Client: What stands out at this site on the Ramlibacter DNA-deoxyinosine glycosylase?

Consultant: A methionine on a target helix, set among acidic side chains and beside a loop. Everything said here about structures and binding comes from computation, not measurement.

Client: The target sequence is: MGRTDTSDAGESRSSRSFHSISRPDARVLVLGTLPGERSLACGEYYAHPQNRFWSIVGDVLGFDPLGPYEERVMQILDHRIALWDVCAAAERPGSLDTSIRTATVVSNDFSAFFAEHPEIVRVCFNGQQAAKLFLRLVRGSLPTELRCEWVTLPSTSPANAAIPFEEKRRVWAHALLNTSP

The starting minibinder, 63 residues with two helices, is: NLRSLLRNMEYYTKMYLKIVARLLRKALDGGDRRAARRARRMLRSFYRFLKAYARAIRRARRR

Co-folded model of the target and the binder:
């Protein structure tokens, strides 16, 4: 019997995040909390078909959100956007960000990341839980001279049904495109 | 960190080359003009990618 069979549904697993998607000249960093189960299985950011991330970002940046993943990634890089998650590892009993056991969180190394991406001027949190964990676990360890804007965006998760797509699109468009000094 | 920069550069270089090769085969095999245009766009993106890494490598070596 495999370790991941369906009879084991509901038991939490320790999950690890992916390497970032980034170019050294990134200007905007987008942070989720921890990849979902579908994303981990596919090795792709925001792979759940009901997650609005790719539809919103594809519309904002002018690419096909249903195109091959690698081409979508290249569009992200070409627009100087980096993708990552706050947690390098965490236990999550269930599928929701709010079920993450905070005591088990190992954050990604953001001090090293910002040193490698010195042109970042904005960090966008995809949802409030990402912002909350970053503030709690990471922000105090960052250099005080780090100058970037910290923005919480409406989550692209299907769990965030209260905010209409067009409103999410508008807020995301401003955050991703309006980075001039 | 120069080592981490070089690892990332290698990873994305392989991804860019895989995409370009696929698109060029489509353009050559079937005369697919959309694939040819996409390949050219991807090559321009790869040029910008290389420039970004060249700058980052120069910055890292000065430390």

With the Y12M, R38Y and S45I variant, is the binder predicted to become less sticky?

Consultant: No, about equally sticky, so we keep the starting design. On the binder's first helix, Y12 hydrogen-bonds to the backbone of target S20 and S22 and touches that methionine, M74, and L77; M12 rests on target I21 instead. On the second helix, Y38 loses the salt bridge to target E71, and I45 merely touches target D78. A new hydrogen bond from binder N8 to target S22 may help compensate.

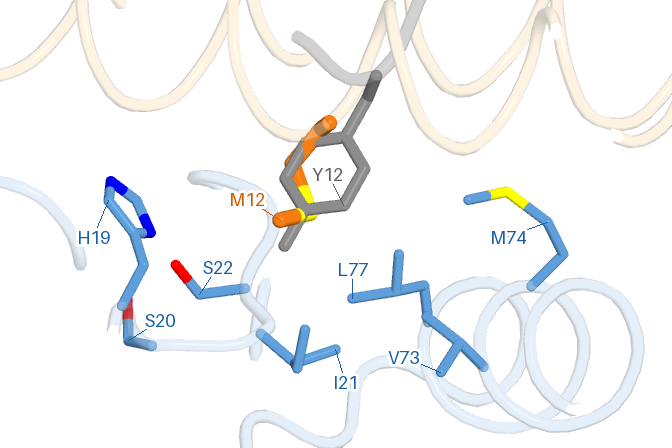
Y12M, with the old side chain gray, the new one orange and target residues, including S20, I21 and S22, blue. Each close-up shows one of several predicted models, with close polar atoms joined by dashes; some don't hold up in repeat predictions, and the text doesn't count them.

Client: Is predicted binding lower or higher after Y11I, M15F and R38A?

Consultant: Higher, making this the best design so far. Binder M15 lay against target E70 and M74; F15 covers Y69, E70 and V73, a patch that plausibly suits a broad ring. I11 still touches target H19, and A38 gives up the E71 salt bridge. No single mutation can take the credit.

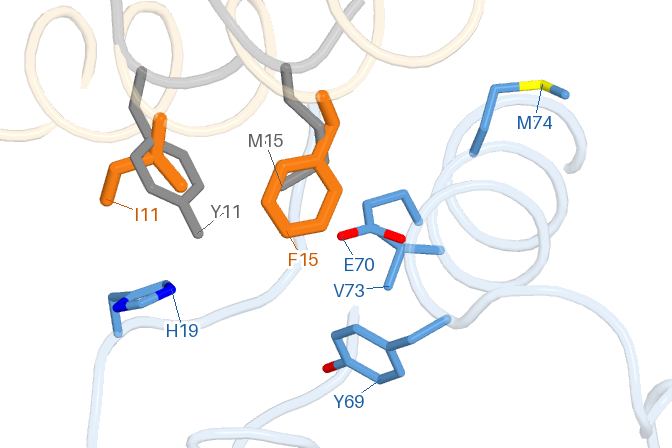
M15F and Y11I with target H19, Y69, E70 and V73.

Client: True or false: adding V20I and L23Y strengthens predicted binding.

Consultant: True, and both carry forward. Neither first-helix position had a steady target contact. I20 still has none, but Y23 reaches target E71, lying against it and hydrogen-bonding to it. A hydroxyl suits a carboxylate, so the tyrosine is the likelier contributor.

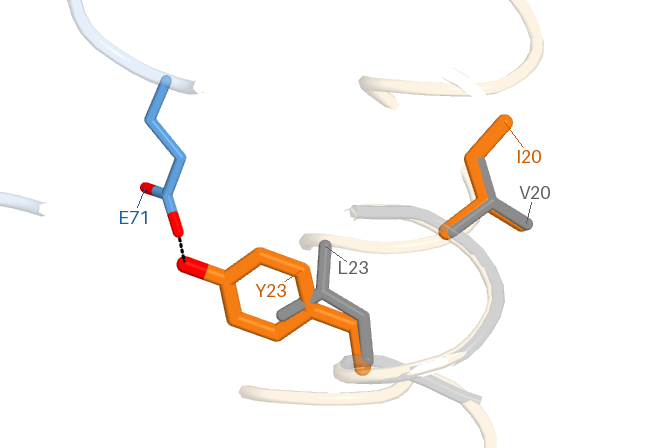
L23Y and V20I with target E71.

Client: Could N1S, I11R and A56G give a tighter hold?

Consultant: Yes, a tighter hold is predicted, and all three stay. R11 keeps the contact with target H19 and adds a hydrogen bond that isoleucine's side chain cannot make. At the binder's tip, S1 bonds through its backbone to target E116, which N1 only touched. G56 nearly loses target P24, while binder R59 gains a bond to E116's backbone. The added polar contacts may explain the gain.

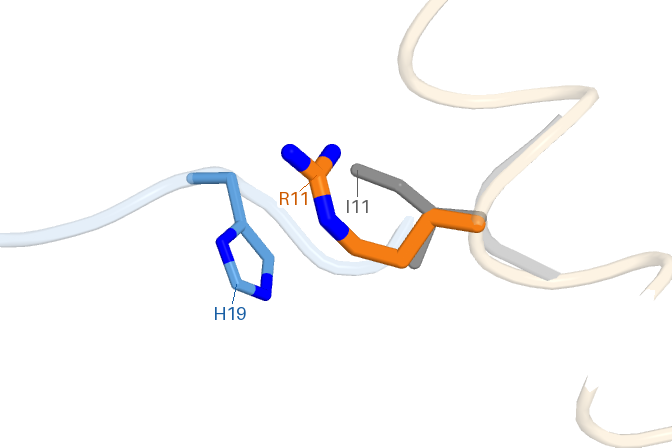
I11R with target H19.

Client: Would S1A, F15L and Y53W tighten or loosen the grip?

Consultant: Loosen it, the predictions say, so we drop them. A1 loses the bond to target E116, and L15 trades target Y69 for M74. On the second helix, Y53 bonded to target S22's backbone and lay against R23 and P24; W53, lacking the hydroxyl, keeps only P24. Any of these could matter.

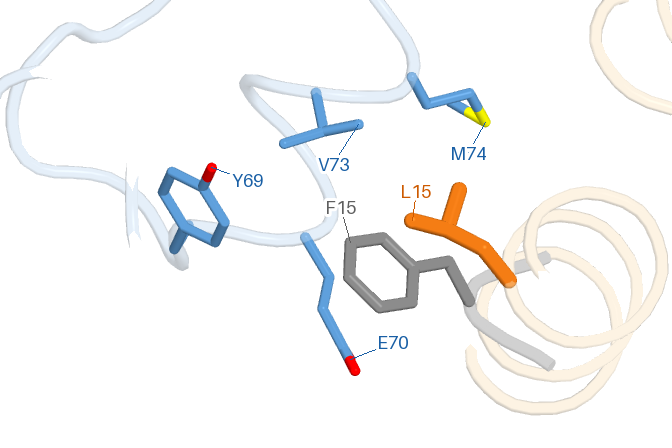
F15L with target Y69, E70, V73 and M74.

Client: With Y16F, M42A and S45K, does the binder become less sticky?

Consultant: No, it is predicted to be stickier, and becomes the best design so far. Binder S45 hydrogen-bonded to target D78; the longer, positive K45 forms a salt bridge there and also lies against M74, which A42 largely vacates. F16 touches M74 as Y16 did, and binder R22 regains a salt bridge to target E71. Better charge pairing probably helps.

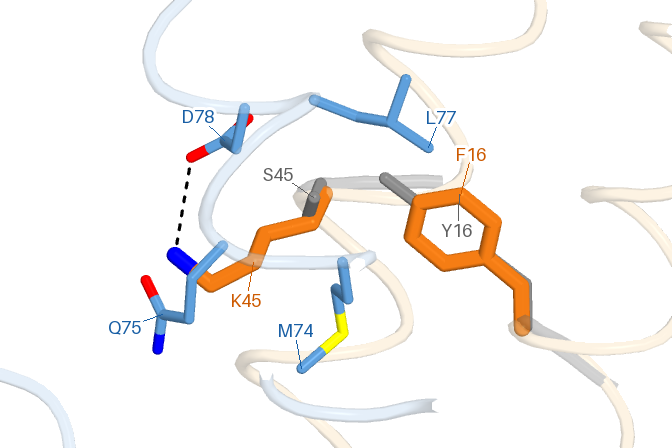
S45K and Y16F with target M74 and D78.

Client: Is binding lower or higher after Y12W and A52H?

Consultant: Far lower, as modelled, so neither stays. W12 still touches target I21, V73 and L77 but loses tyrosine's bond to S20's backbone. Binder N8 also loses its bonds to target S20 and S22. H52 meets target R23 and D25, as alanine did. Either larger side chain might disturb the fit along this loop.

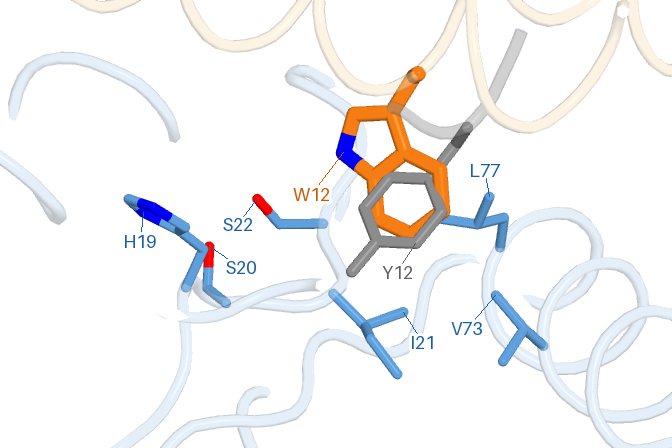
Y12W with target S20, I21, V73 and L77.

Client: True or false: R11Y, Y12M and F15K strengthen binding.

Consultant: False; predicted binding gets much weaker. Y11 loses the hydrogen bond to target H19, and both M12 and binder N8 lack the earlier bonds to target S20. K15 keeps only target E70, abandoning Y69 and V73. Since Y12M was tolerated in another combination, I suspect the other two, especially a charge replacing the ring.

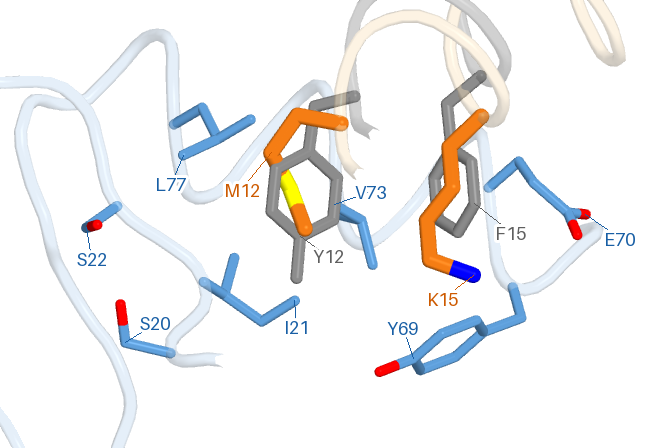
Y12M and F15K with target S20, Y69, E70 and V73.

Client: Could Y12W, A52V and Y53H give a tighter hold?

Consultant: No, a far looser one is expected. W12 loses target S20 and L77 while picking up H19. H53 stays against target R23 and P24 but loses the S22 backbone bond, and V52 adds P24 to alanine's contacts. Binder N8's bonds to S20 vanish again, suggesting a poorer fit to the loop.

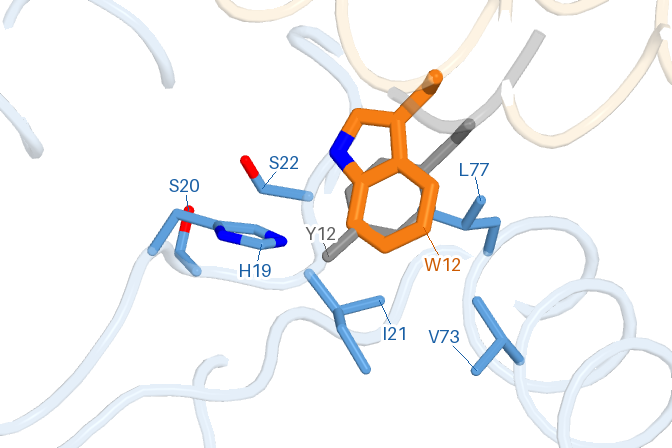
Y12W with target H19, S20, I21, V73 and L77.

Client: Would F15K, A52M and Y53I tighten or loosen the grip?

Consultant: Loosen it greatly, by prediction. The binder has no reliable placement, so I cannot describe new contacts. The variant removes the rings that met target Y69 and V73 on one side and R23 and P24 on the other, which may be too much to lose.

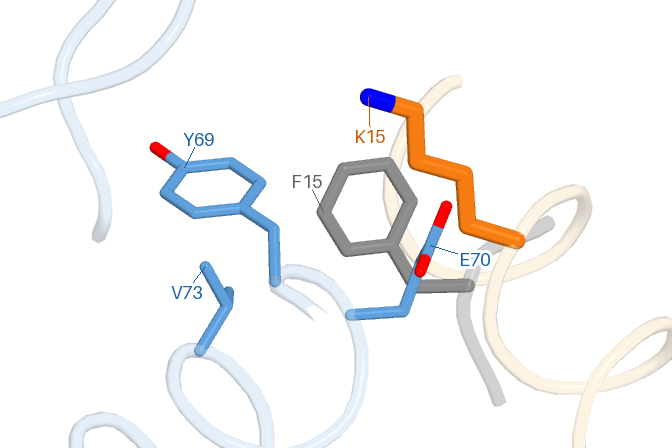
F15K, with the variant overlaid on the earlier design's pose, beside target Y69, E70 and V73.

Client: With K18E, R22K and G56A, does the binder become less sticky?

Consultant: Yes, less sticky in the predictions. On the first helix, K18 formed a salt bridge with target E70; E18 makes no steady contact, perhaps because like charges repel. K22 pairs with E70 instead of arginine's partner, E71. A56 restores contact with target P24, but we keep the best design so far.

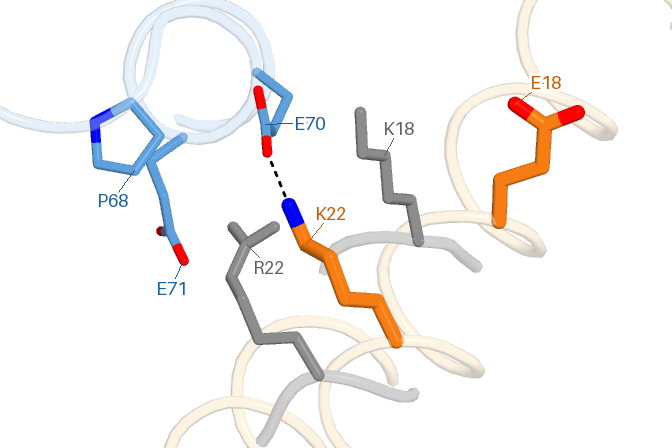
R22K and K18E with target E70 and E71.

Client: Is binding lower or higher after Y23F, A52L and R59M?

Consultant: Much lower, as computed. Without the hydroxyl, binder F23 loses its bond to target E71 and hardly meets it. M59 lets go of target E116 and P118. L52 touches the same target R23 and D25 as alanine, yet every variant enlarging position 52 fares much worse. That hints at limited room, though other mutations always accompany it.

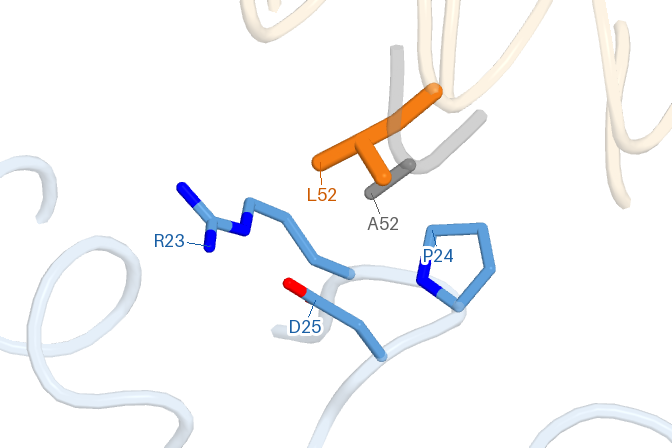
A52L with target R23, P24 and D25.

Client: True or false: R48F and R59M strengthen binding.

Consultant: False; predicted binding is essentially unchanged, so we keep the arginines. F48 gives up the salt bridge to target D78, and M59 again loses E116 and P118. These second-helix contacts seem dispensable, possibly because binder K45 still pairs with D78. It also suggests R59M alone does not explain the previous drop.

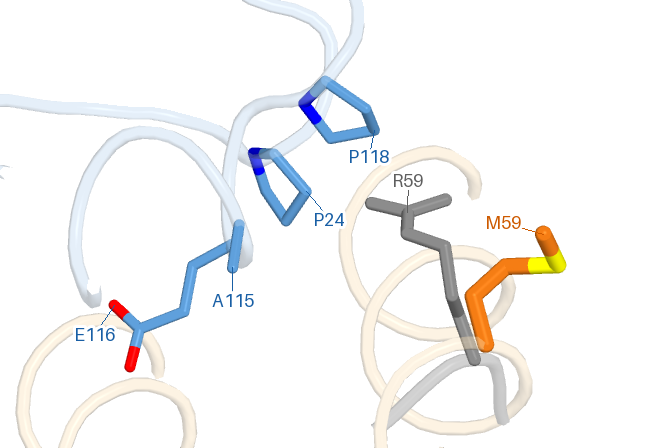
R59M with target E116 and P118.

Client: Could F49G, Y53M and R59L give a tighter hold?

Consultant: No, the modelled hold is far looser. Binder F49 bridged target R23 and L77; glycine scarcely reaches R23 and may also destabilize the helix. M53 keeps target R23 and P24 but not the S22 bond, and L59 has no steady contact. Binder N8 and Y12 lose their bonds to target S20. The missing rings are the likelier cause.

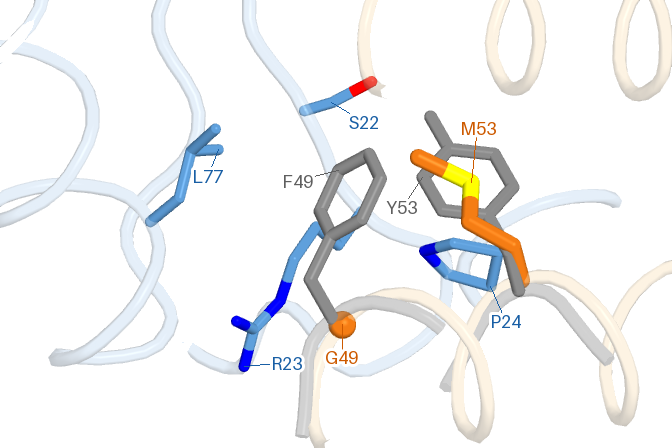
Y53M and F49G with target S22, R23, P24 and L77.

Client: Would M9R, Y12H and F16Y tighten or loosen the grip?

Consultant: Neither, likely; the prediction is about the same, so they are not adopted. Binder position 9 has no steady target contact either way. H12 keeps target I21 and L77 but loses S20 and V73, while Y16 adds L77 to its M74 contact. So tyrosine at 12 appears replaceable in some settings.

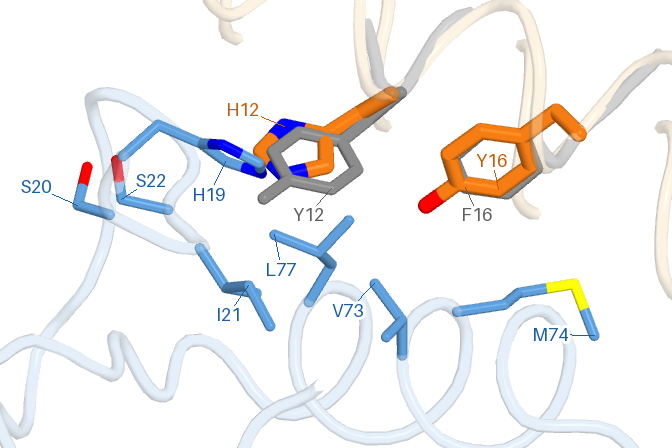
Y12H and F16Y with target S20, I21, M74 and L77.

Client: Which design is best overall?

Consultant: The one carrying N1S, Y11R, M15F, Y16F, V20I, L23Y, R38A, M42A, S45K and A56G. It is predicted to bind far better than the start, with a confidently modelled interface.

Its sequence is: SLRSLLRNMERYTKFFLKIIARYLRKALDGGDRRAARAARRALRKFYRFLKAYARGIRRARRR

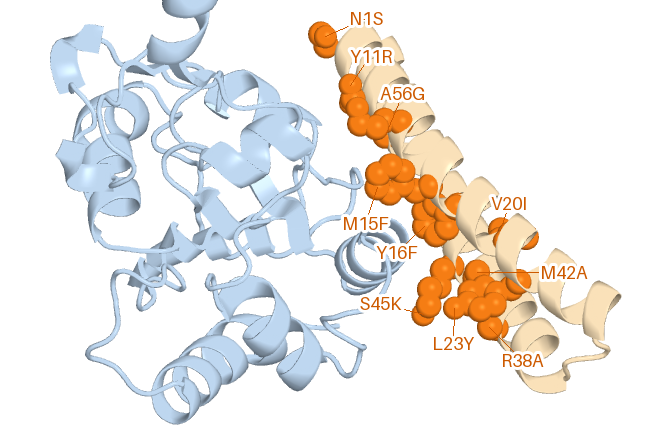
The final complex, with the target pale blue, the binder pale orange and side chains that differ from the start as orange spheres.

Client: What does this target want from a binder?

Consultant: The predictions favor rings at binder positions 15, against target Y69 and V73; 49, against R23 and L77; and 53, where tyrosine also bonds to S22. Binder F16 and I19 cover target M74. Along the target's acidic helix, they favor positive or hydrogen-bonding partners: K18 for E70, R22 and Y23 for E71, and K45 for D78. Along its loop, they favor binder R11 at H19, and N8 and Y12 at S20. Positions 48 and 59 look more forgiving.

Although mutations were never tested singly, the predictions argue against tryptophan at 12, lysine at 15, an acid at 18, anything larger than alanine at 52, and removing the ring at 49 or the tyrosine at 53.